Swapping residues in an antibody Fv against a DUF4286 domain-containing protein

The target, a DUF4286 domain-containing protein from unclassified Bacteroidota: MYIYNVTIKIDKSIEEEWLKWMNTEHIQEVIGTGLFHDYSFMELLEPQDEDGRTFVVQYYTNSLDKYNEYSTQHAMALRDKGIEKFGQQFVAFRTLLKKHI

The starting Fv, numbered sequentially along each chain: VH: DVQLQESGPSLVKPSQTLSLTCSVTGDSVKHQAWSWIRKFPGNRLEYMGYVPYNGNTYYNPSLKSRISITRDTSKNQYYLDLNSVTTEDTATYYCANYNFGYWGQGTLVTVSA VL: DIVLTQSPATLSVTPGNSVSLSCRASQSVSRSLHWYQQKSHESPRLLIKYASILESGIPSRFRGRGRGTRFRLSINSVETEDFGMYFCQQNFKKPYTFGGGTKLEIK

Predicted complex (target, then binder):
Amino acid sequence: MYIYNVTIKIDKSIEEEWLKWMNTEHIQEVIGTGLFHDYSFMELLEPQDEDGRTFVVQYYTNSLDKYNEYSTQHAMALRDKGIEKFGQQFVAFRTLLKKHI
Amino acid sequence: DVQLQESGPSLVKPSQTLSLTCSVTGDSVKHQAWSWIRKFPGNRLEYMGYVPYNGNTYYNPSLKSRISITRDTSKNQYYLDLNSVTTEDTATYYCANYNFGYWGQGTLVTVSA
Amino acid sequence: DIVLTQSPATLSVTPGNSVSLSCRASQSVSRSLHWYQQKSHESPRLLIKYASILESGIPSRFRGRGRGTRFRLSINSVETEDFGMYFCQQNFKKPYTFGGGTKLEIK
């Protein structure tokens, strides 16, 4: 199983709007591609960061081909939506994980 | 391959509820977002809404509270209900997946007395 | 709502010639602009996604370009099977919207 892992640090000023957007729009659009079959949305509690909050969203797929389709065909457009809405008030770090056990 | 097929009445009277079914084969209805689109006479297309993976539906505000989109995972179907129809709701109705790579055949629904 | 304006409304062309169709958005849709073909008595068919990415199974004579508010669909050496309606569609901002269409017809 493969996990598309996104770690996002957000400014405190956008917390309420960003959380609403994630839960009601962005995650649904990623899942709506049909390329991932489930997700988890979590907050990083340690280490603590006074400058903002950090979240992790994980999207699950059993197919590397489906991840590659997402990455090459969908990811840029969906990232553009976040940048258009929130500008530089968040930072994202993206990793692809393979589950060993 | 994913296939979608619309079913329901071809004629509905004004003020009634238009009810359509989309049957999905080749994928589970719970695995992605599924949409309803309609095409009016004169080739105008309108996106009506979708039911996503997590069940939190989206509706086009132009349809206000008249629209309901639901799904039944045990039957692998999803549904459109449009209340209080008028002749202006006469259109060909399509079901489709999120990225519109798969469309049903479309079903013409005429609203007439 | 984001309005998509397609031009021309009708385009007459002799097979073998090349054409270009326009779609203009009332505000930026970034790359989230998609093109569909609909022939008589058929469902719409996705041609180009995200402005420029050719959908699998679509002939390479179709090419999309654009970003932001101005987009074009090009068809090099139009074939008789290409006649029909062409729609642009945005899914950048809800509600998602379609253009009014361009009819491609034989000259």

All structures and binding changes here were computed by a predictive model, not measured.

1. The first step was VH Tyr98Asp + VL Tyr50Ser + VL Ile53Leu. VH Tyr98 rested on target Glu29 and Gly32. VL Tyr50 lay against target Gln73, His74 and Ala77, hydrogen-bonding to His74, and VL Ile53 touched Gln73. The variant's predicted affinity came out far behind that of the starting design, which remained the parent. No reliable pose emerged, plausibly because two broad rings were gone and an acid now faced target Glu29.

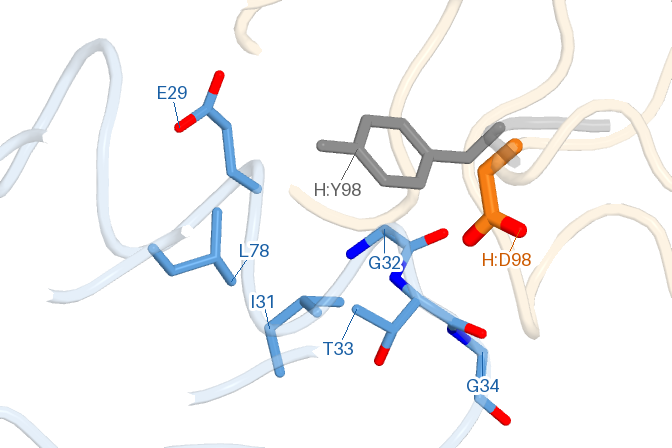
VH Tyr98Asp overlaid on the parent's pose near target Glu29 and Gly32, with the old side chain gray, the new one orange and the target blue. Dashes in these pictures mark polar contacts in a single prediction; a bond that most other predictions lack is treated as absent in the text.

2. Next came VH Tyr98Arg + VL Ser32Val + VL Phe92Leu. Besides VH Tyr98, this replaced VL Ser32, which grazed target Ala77 and Lys81, and VL Phe92, which leaned on target Lys81 and Glu84. The swaps greatly weakened predicted binding and were dropped. The model could not place the variant confidently, suggesting that a charge complementary to target Glu29 was no substitute for aromatic packing.

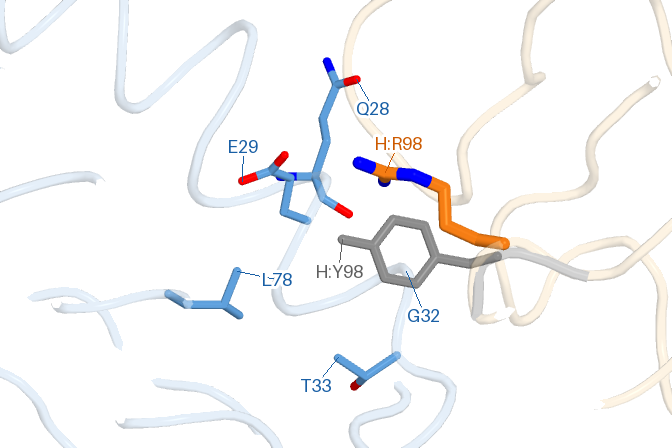
VH Tyr98Arg overlaid on the parent's pose near target Glu29 and Gly32.

3. In VH Tyr53His + VL Phe92Trp, the outgoing CDR-H2 tyrosine touched target Ile31, Asp38 and Tyr39, hydrogen-bonding to Asp38; the CDR-L3 phenylalanine covered target Lys81 and Glu84. The pair appeared to leave predicted affinity higher, and became the parent. VH His53 traded target Asp38 for Gln28, while VL Trp92 extended to target Asp80. The larger indole probably covered more of that helix, though either swap could explain the gain.

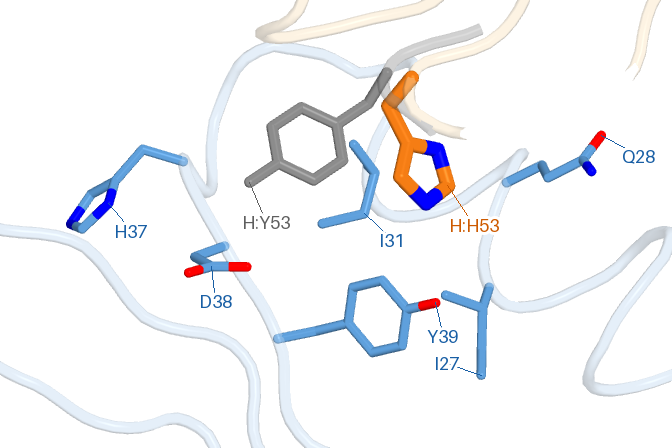
VH Tyr53His with target Gln28, Ile31, Asp38 and Tyr39.

4. This step combined VH Phe100Leu + VL Asn91Ser + VL Lys94Arg. VH Phe100 had no lasting target contact, VL Asn91 bonded through its backbone to target Lys81, and VL Lys94 brushed target Glu25. Predicted binding was higher, and all three were carried forward. VL Arg94 packed against target Glu25 and formed a salt bridge, while the other positions behaved as before. Arginine's broad charged group, well suited to a carboxylate, was the likeliest contributor.

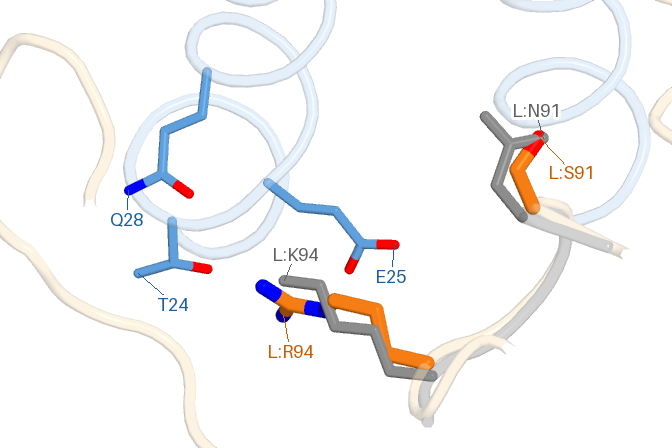
VL Lys94Arg and VL Asn91Ser with target Thr24, Glu25 and Gln28.

5. VH Lys30Glu + VH Asn56Gln + VH Asn99Leu altered peripheral positions. VH Lys30 made no steady contact, VH Asn56 skimmed target Gln28, and VH Asn99 skimmed target Gly32, Thr33 and His74. Against the parent, predicted affinity came out about even, and nothing was kept. VH Gln56 made a backbone hydrogen bond to target Gln28 and VH Leu99 settled on target Thr33 and His74, so added contacts did not guarantee a gain.

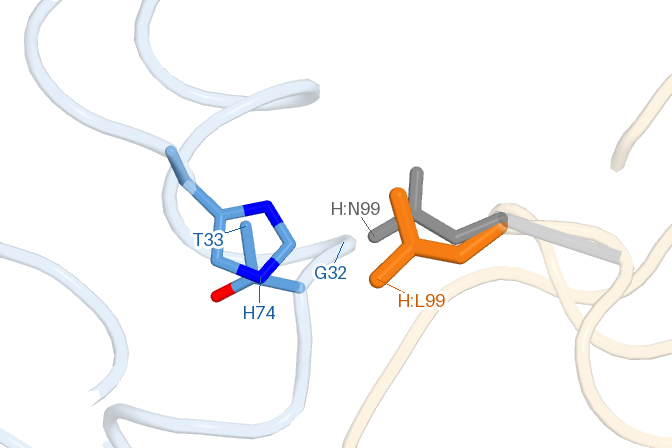
VH Asn99Leu with target Gly32, Thr33 and His74.

6. VH Asn54Ser + VL Ser30Gly replaced an asparagine lightly touching target Asn23 and Gln28 and a serine hydrogen-bonded to target Asp80. The pair weakened predicted binding and was discarded. VH Ser54 bonded to target Gln28, but VL Gly30 lost Asp80, and VH His53 left target Gln28 and Tyr39. Those losses apparently outweighed the new bonding.

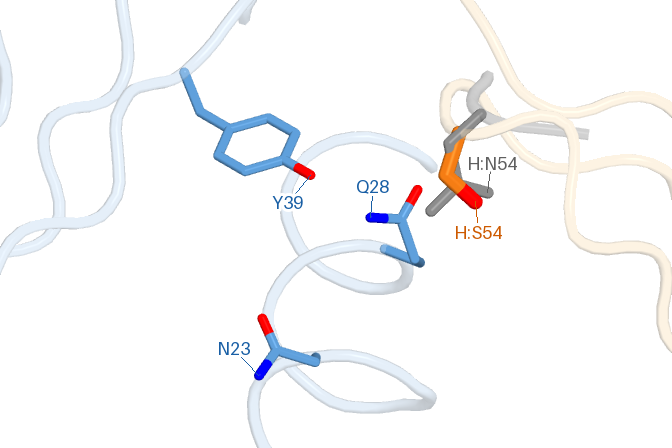
VH Asn54Ser with target Asn23, Gln28 and Tyr39.

7. In VH Ala33Asp + VH Asn56Ser + VL Arg94Ile, the first two residues only grazed target Gly32 and Gln28, respectively, while the arginine paired with target Glu25. The swaps seemed to leave predicted affinity far lower, so the parent stood. There was no dependable pose. Isoleucine cannot form a salt bridge, and an aspartate crowded against the target helix may have added to the cost.

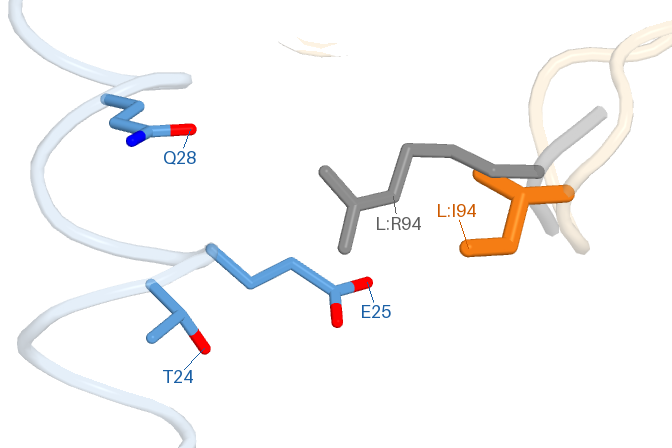
VL Arg94Ile overlaid on the parent's pose near target Thr24, Glu25 and Gln28.

8. VL Arg31Asp + VL Tyr50Leu + VL Trp92Lys changed all three VL loops. VL Arg31 lay on target Met76 and Ala77 and formed a salt bridge with Asp80, flanked along that helix by VL Tyr50 and VL Trp92. Computed binding was much lower, and the set was rejected. No trustworthy complex formed, perhaps because both rings vanished and like charges were brought near target Asp80 and Lys81.

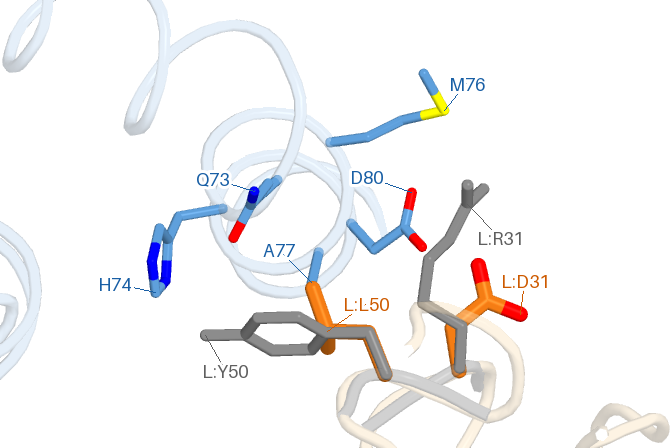
VL Tyr50Leu and VL Arg31Asp overlaid on the parent's pose near target Gln73, His74 and Asp80.

9. VH Tyr50Trp + VL Tyr96Glu exchanged two tyrosines, the first just reaching target Gln28, the second target Glu29 and Lys81. Predicted affinity came out behind the unchanged parent. VH Trp50 and VH Asn54 packed against target Gln28, but VH His53 lost it, VL Glu96 made no steady contact, and the VL Arg94 salt bridge broke. An added acid near target Glu25 and Glu29 may have been unwelcome.

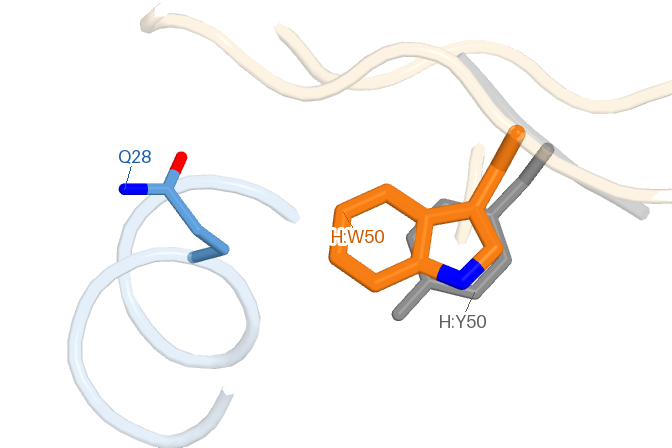
VH Tyr50Trp with target Gln28.

10. The next step was VH Ala33Val + VH Asn54Phe + VL Ile53Val, at residues that respectively brushed target Gly32, brushed Asn23 and Gln28, and rested on Gln73. It had essentially no effect on predicted binding and was not adopted. VH Val33 packed against target Ile31 and Gly32, VH Phe54 reached target Tyr39, and VL Val53 retained Gln73. Losses, including a hydrogen bond from VH Tyr98 to target Glu29, possibly offset the added packing.

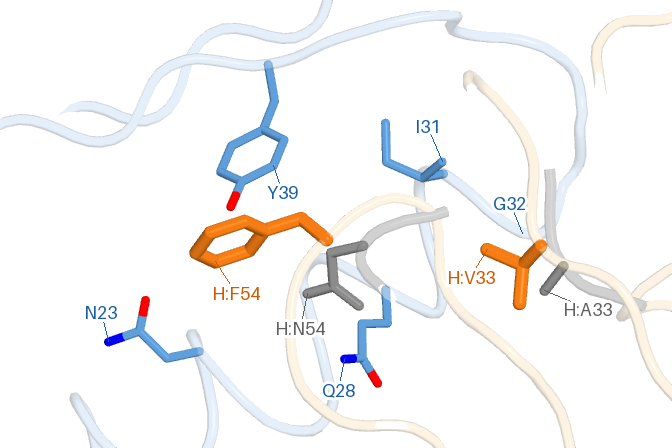
VH Asn54Phe and VH Ala33Val with target Gln28, Ile31, Gly32 and Tyr39.

11. VH Tyr50Phe + VH Pro52Leu + VL Arg31Tyr changed two neighbors of target Gln28 and the arginine paired with target Asp80. It appeared to leave predicted affinity lower, and the parent was retained. The VH positions kept their contacts, but VL Tyr31 held only target Met76, and framework VL Arg67 also lost its salt bridge to Asp80. Leaving that acid without its positive partners was a plausible cause.

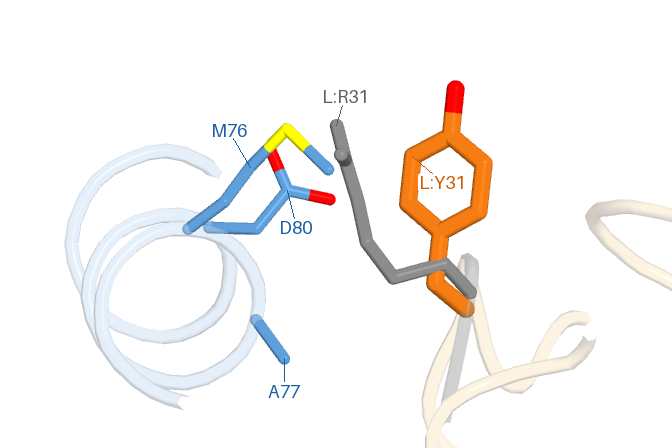
VL Arg31Tyr with target Met76, Ala77 and Asp80.

12. VH Asn56Ser + VL Arg94Asn revisited the light touch on target Gln28 and the salt bridge to target Glu25. Modelled binding was lower, and neither swap was kept. VH Ser56 lost contact, VL Asn94 scarcely reached Glu25, and VH Tyr98 lost its bond to target Glu29. A short neutral amide seemed a poor stand-in for arginine.

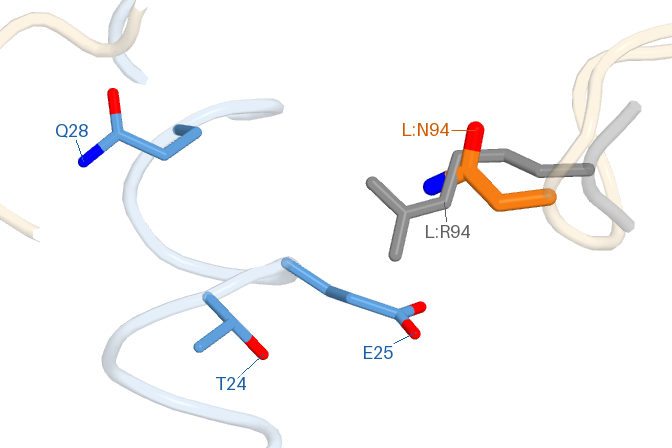
VL Arg94Asn with target Thr24, Glu25 and Gln28.

13. VH Ala33Gly + VL Trp92Phe + VL Arg94Phe replaced the alanine beside target Gly32, the indole over target Asp80, Lys81 and Glu84, and the partner of target Glu25. Predicted affinity came out far behind the parent, which stayed. The pose shifted: VL Phe92 slid toward target Lys85, VL Phe94 hardly met Glu25, and VH His53 left target Ile31. The original CDR-L3 side chains may have helped hold the Fv in register.

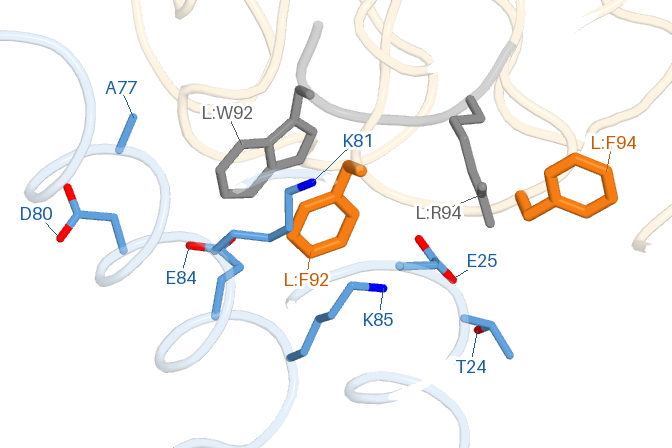
VL Trp92Phe and VL Arg94Phe with target Glu25, Asp80, Lys81, Glu84 and Lys85.

14. VH Tyr50Arg + VH Asn54His altered two CDR-H2 residues at the fringe of target Gln28. The pair sharply weakened predicted binding and was set aside. VH Arg50 merely grazed target Glu29 and VH His54 packed against target Tyr39, while VH His53 lost Gln28 and Tyr39, and VH Tyr98 its bond to Glu29. The damage was probably indirect, through disturbed neighbors.

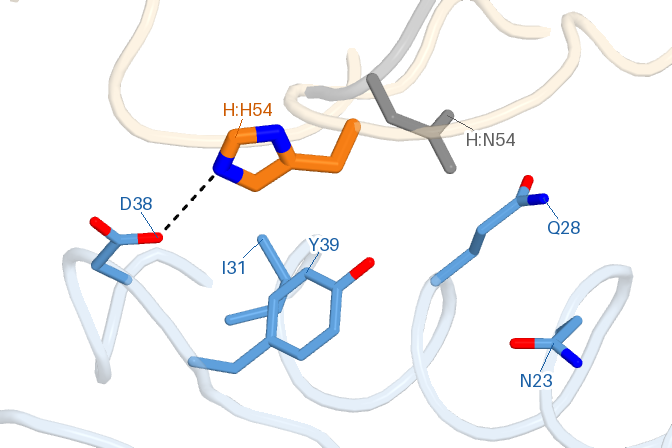
VH Asn54His with target Gln28, Ile31 and Tyr39.

15. In VH Pro52Ala + VH Asn56Gln + VH Asn99Ile, the proline rested on target Gln28, Asn56 grazed it, and Asn99 grazed target Gly32, Thr33 and His74. The swaps seemed to leave predicted affinity higher, making this the parent. VH Ala52 kept its packing, VH Gln56 hydrogen-bonded to Gln28, and VL Arg94 gained a bond to the target Thr24 backbone; VH Ile99 remained marginal. Glutamine's reach may have helped, but it had also appeared in step 5 without a net gain.

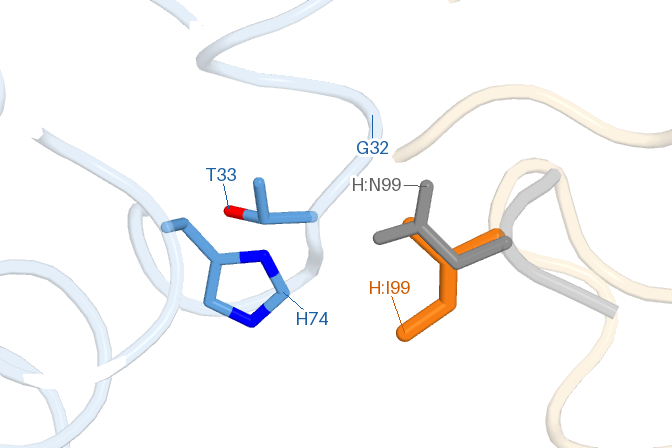
VH Asn99Ile with target Gly32, Thr33 and His74.

16. VH Tyr50Pro + VL Tyr50Phe + VL Ser91Asn replaced residues then hydrogen-bonded to target Gln28, His74 and Lys81, respectively. Predicted binding was far lower, so the parent remained. VH Pro50 lost contact, VL Phe50 kept its packing without the bond, and VL Asn91 kept its backbone bond. The VL Arg94 salt bridge also broke, so several polar losses probably combined.

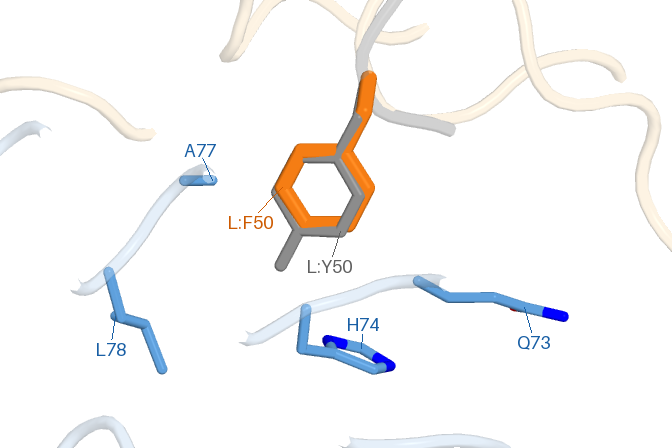
VL Tyr50Phe with target Gln73, His74 and Ala77.

17. VL Tyr50Phe + VL Ser91Arg again changed the partners of target His74 and Lys81. Predicted affinity came out far behind, and both swaps were dropped. VL Phe50 again packed without bonding, VL Arg91 kept the backbone bond, and VL Arg31 left target Ala77. The missing hydroxyl was a common suspect, though a bulky cation near target Lys81 could also have hurt.

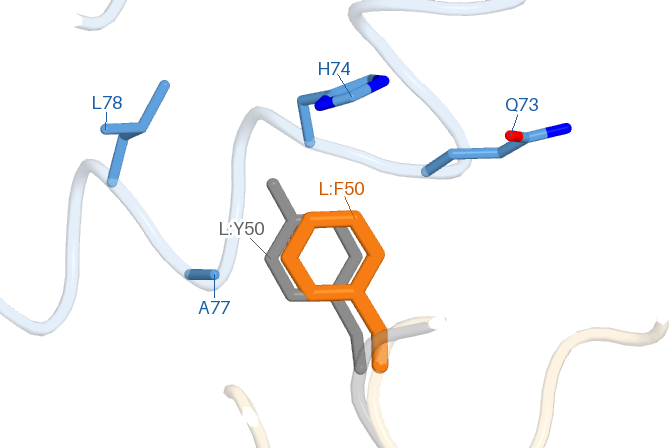
VL Tyr50Phe with target Gln73, His74, Ala77 and Leu78.

18. VH Gln32Met + VH Asn54Tyr + VL Ser91Pro replaced residues that respectively rested on target Gly34, brushed Tyr39, and bonded through the backbone to Lys81. The set greatly weakened predicted binding and was rejected. VH Met32 and VL Pro91 kept those contacts, and VH Tyr54 engaged target Asp38 and Tyr39. However, VH His53 left target Ile27 and Gln28, and VH Gln56 lost its bond. CDR-H2 may have been drawn off the helix, though the contacts only partly explained so large a drop.

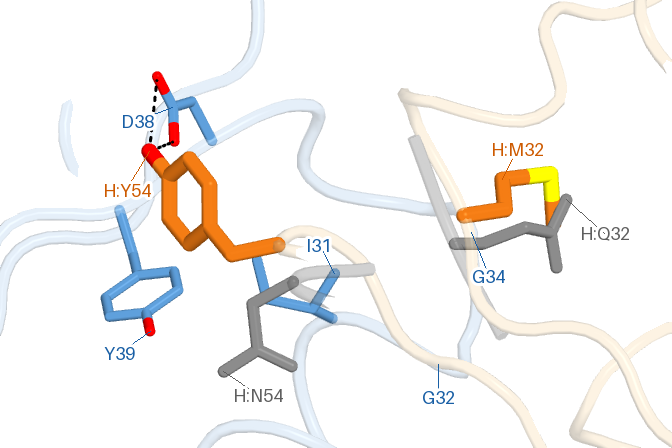
VH Gln32Met and VH Asn54Tyr with target Gly34, Asp38 and Tyr39.

The best design came from step 15 and was predicted, with a confident interface, to bind far better than the start. It carried VH Pro52Ala + Tyr53His + Asn56Gln + Asn99Ile + Phe100Leu and VL Asn91Ser + Phe92Trp + Lys94Arg.

Its sequence: VH: DVQLQESGPSLVKPSQTLSLTCSVTGDSVKHQAWSWIRKFPGNRLEYMGYVAHNGQTYYNPSLKSRISITRDTSKNQYYLDLNSVTTEDTATYYCANYILGYWGQGTLVTVSA VL: DIVLTQSPATLSVTPGNSVSLSCRASQSVSRSLHWYQQKSHESPRLLIKYASILESGIPSRFRGRGRGTRFRLSINSVETEDFGMYFCQQSWKRPYTFGGGTKLEIK

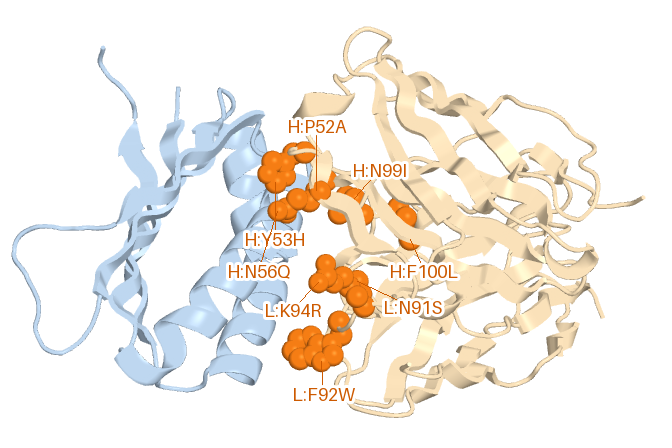
The final complex, with the target pale blue, the binder pale orange and side chains that differ from the start as orange spheres.

Although no swap was tested alone, the predictions favor a binder that grips two helical stretches. Around target Thr24 to Gly32, they favor arginine at VL 94 for Glu25, tyrosine at VH 98 for Glu29 and Gly32, and histidine at VH 53 against Ile27, Gln28, Ile31 and nearby Tyr39. Target Gln28 suits a small VH Ala52 alongside hydrogen-bonding VH Tyr50 and VH Gln56.

Along target Gln73 to Glu84, they favor tyrosine with its hydroxyl at VL 50 for His74, tryptophan at VL 92 over Lys81 and Glu84, and a small serine at VL 91. Target Asp80 suits VL Ser30 together with the positive charges of VL Arg31 and VL Arg67.

The predictions argue against stripping these aromatic rings, neutralizing VL Arg31 or VL Arg94, placing acids near the target's carboxylates, or gaining peripheral contacts at the expense of target Gln28.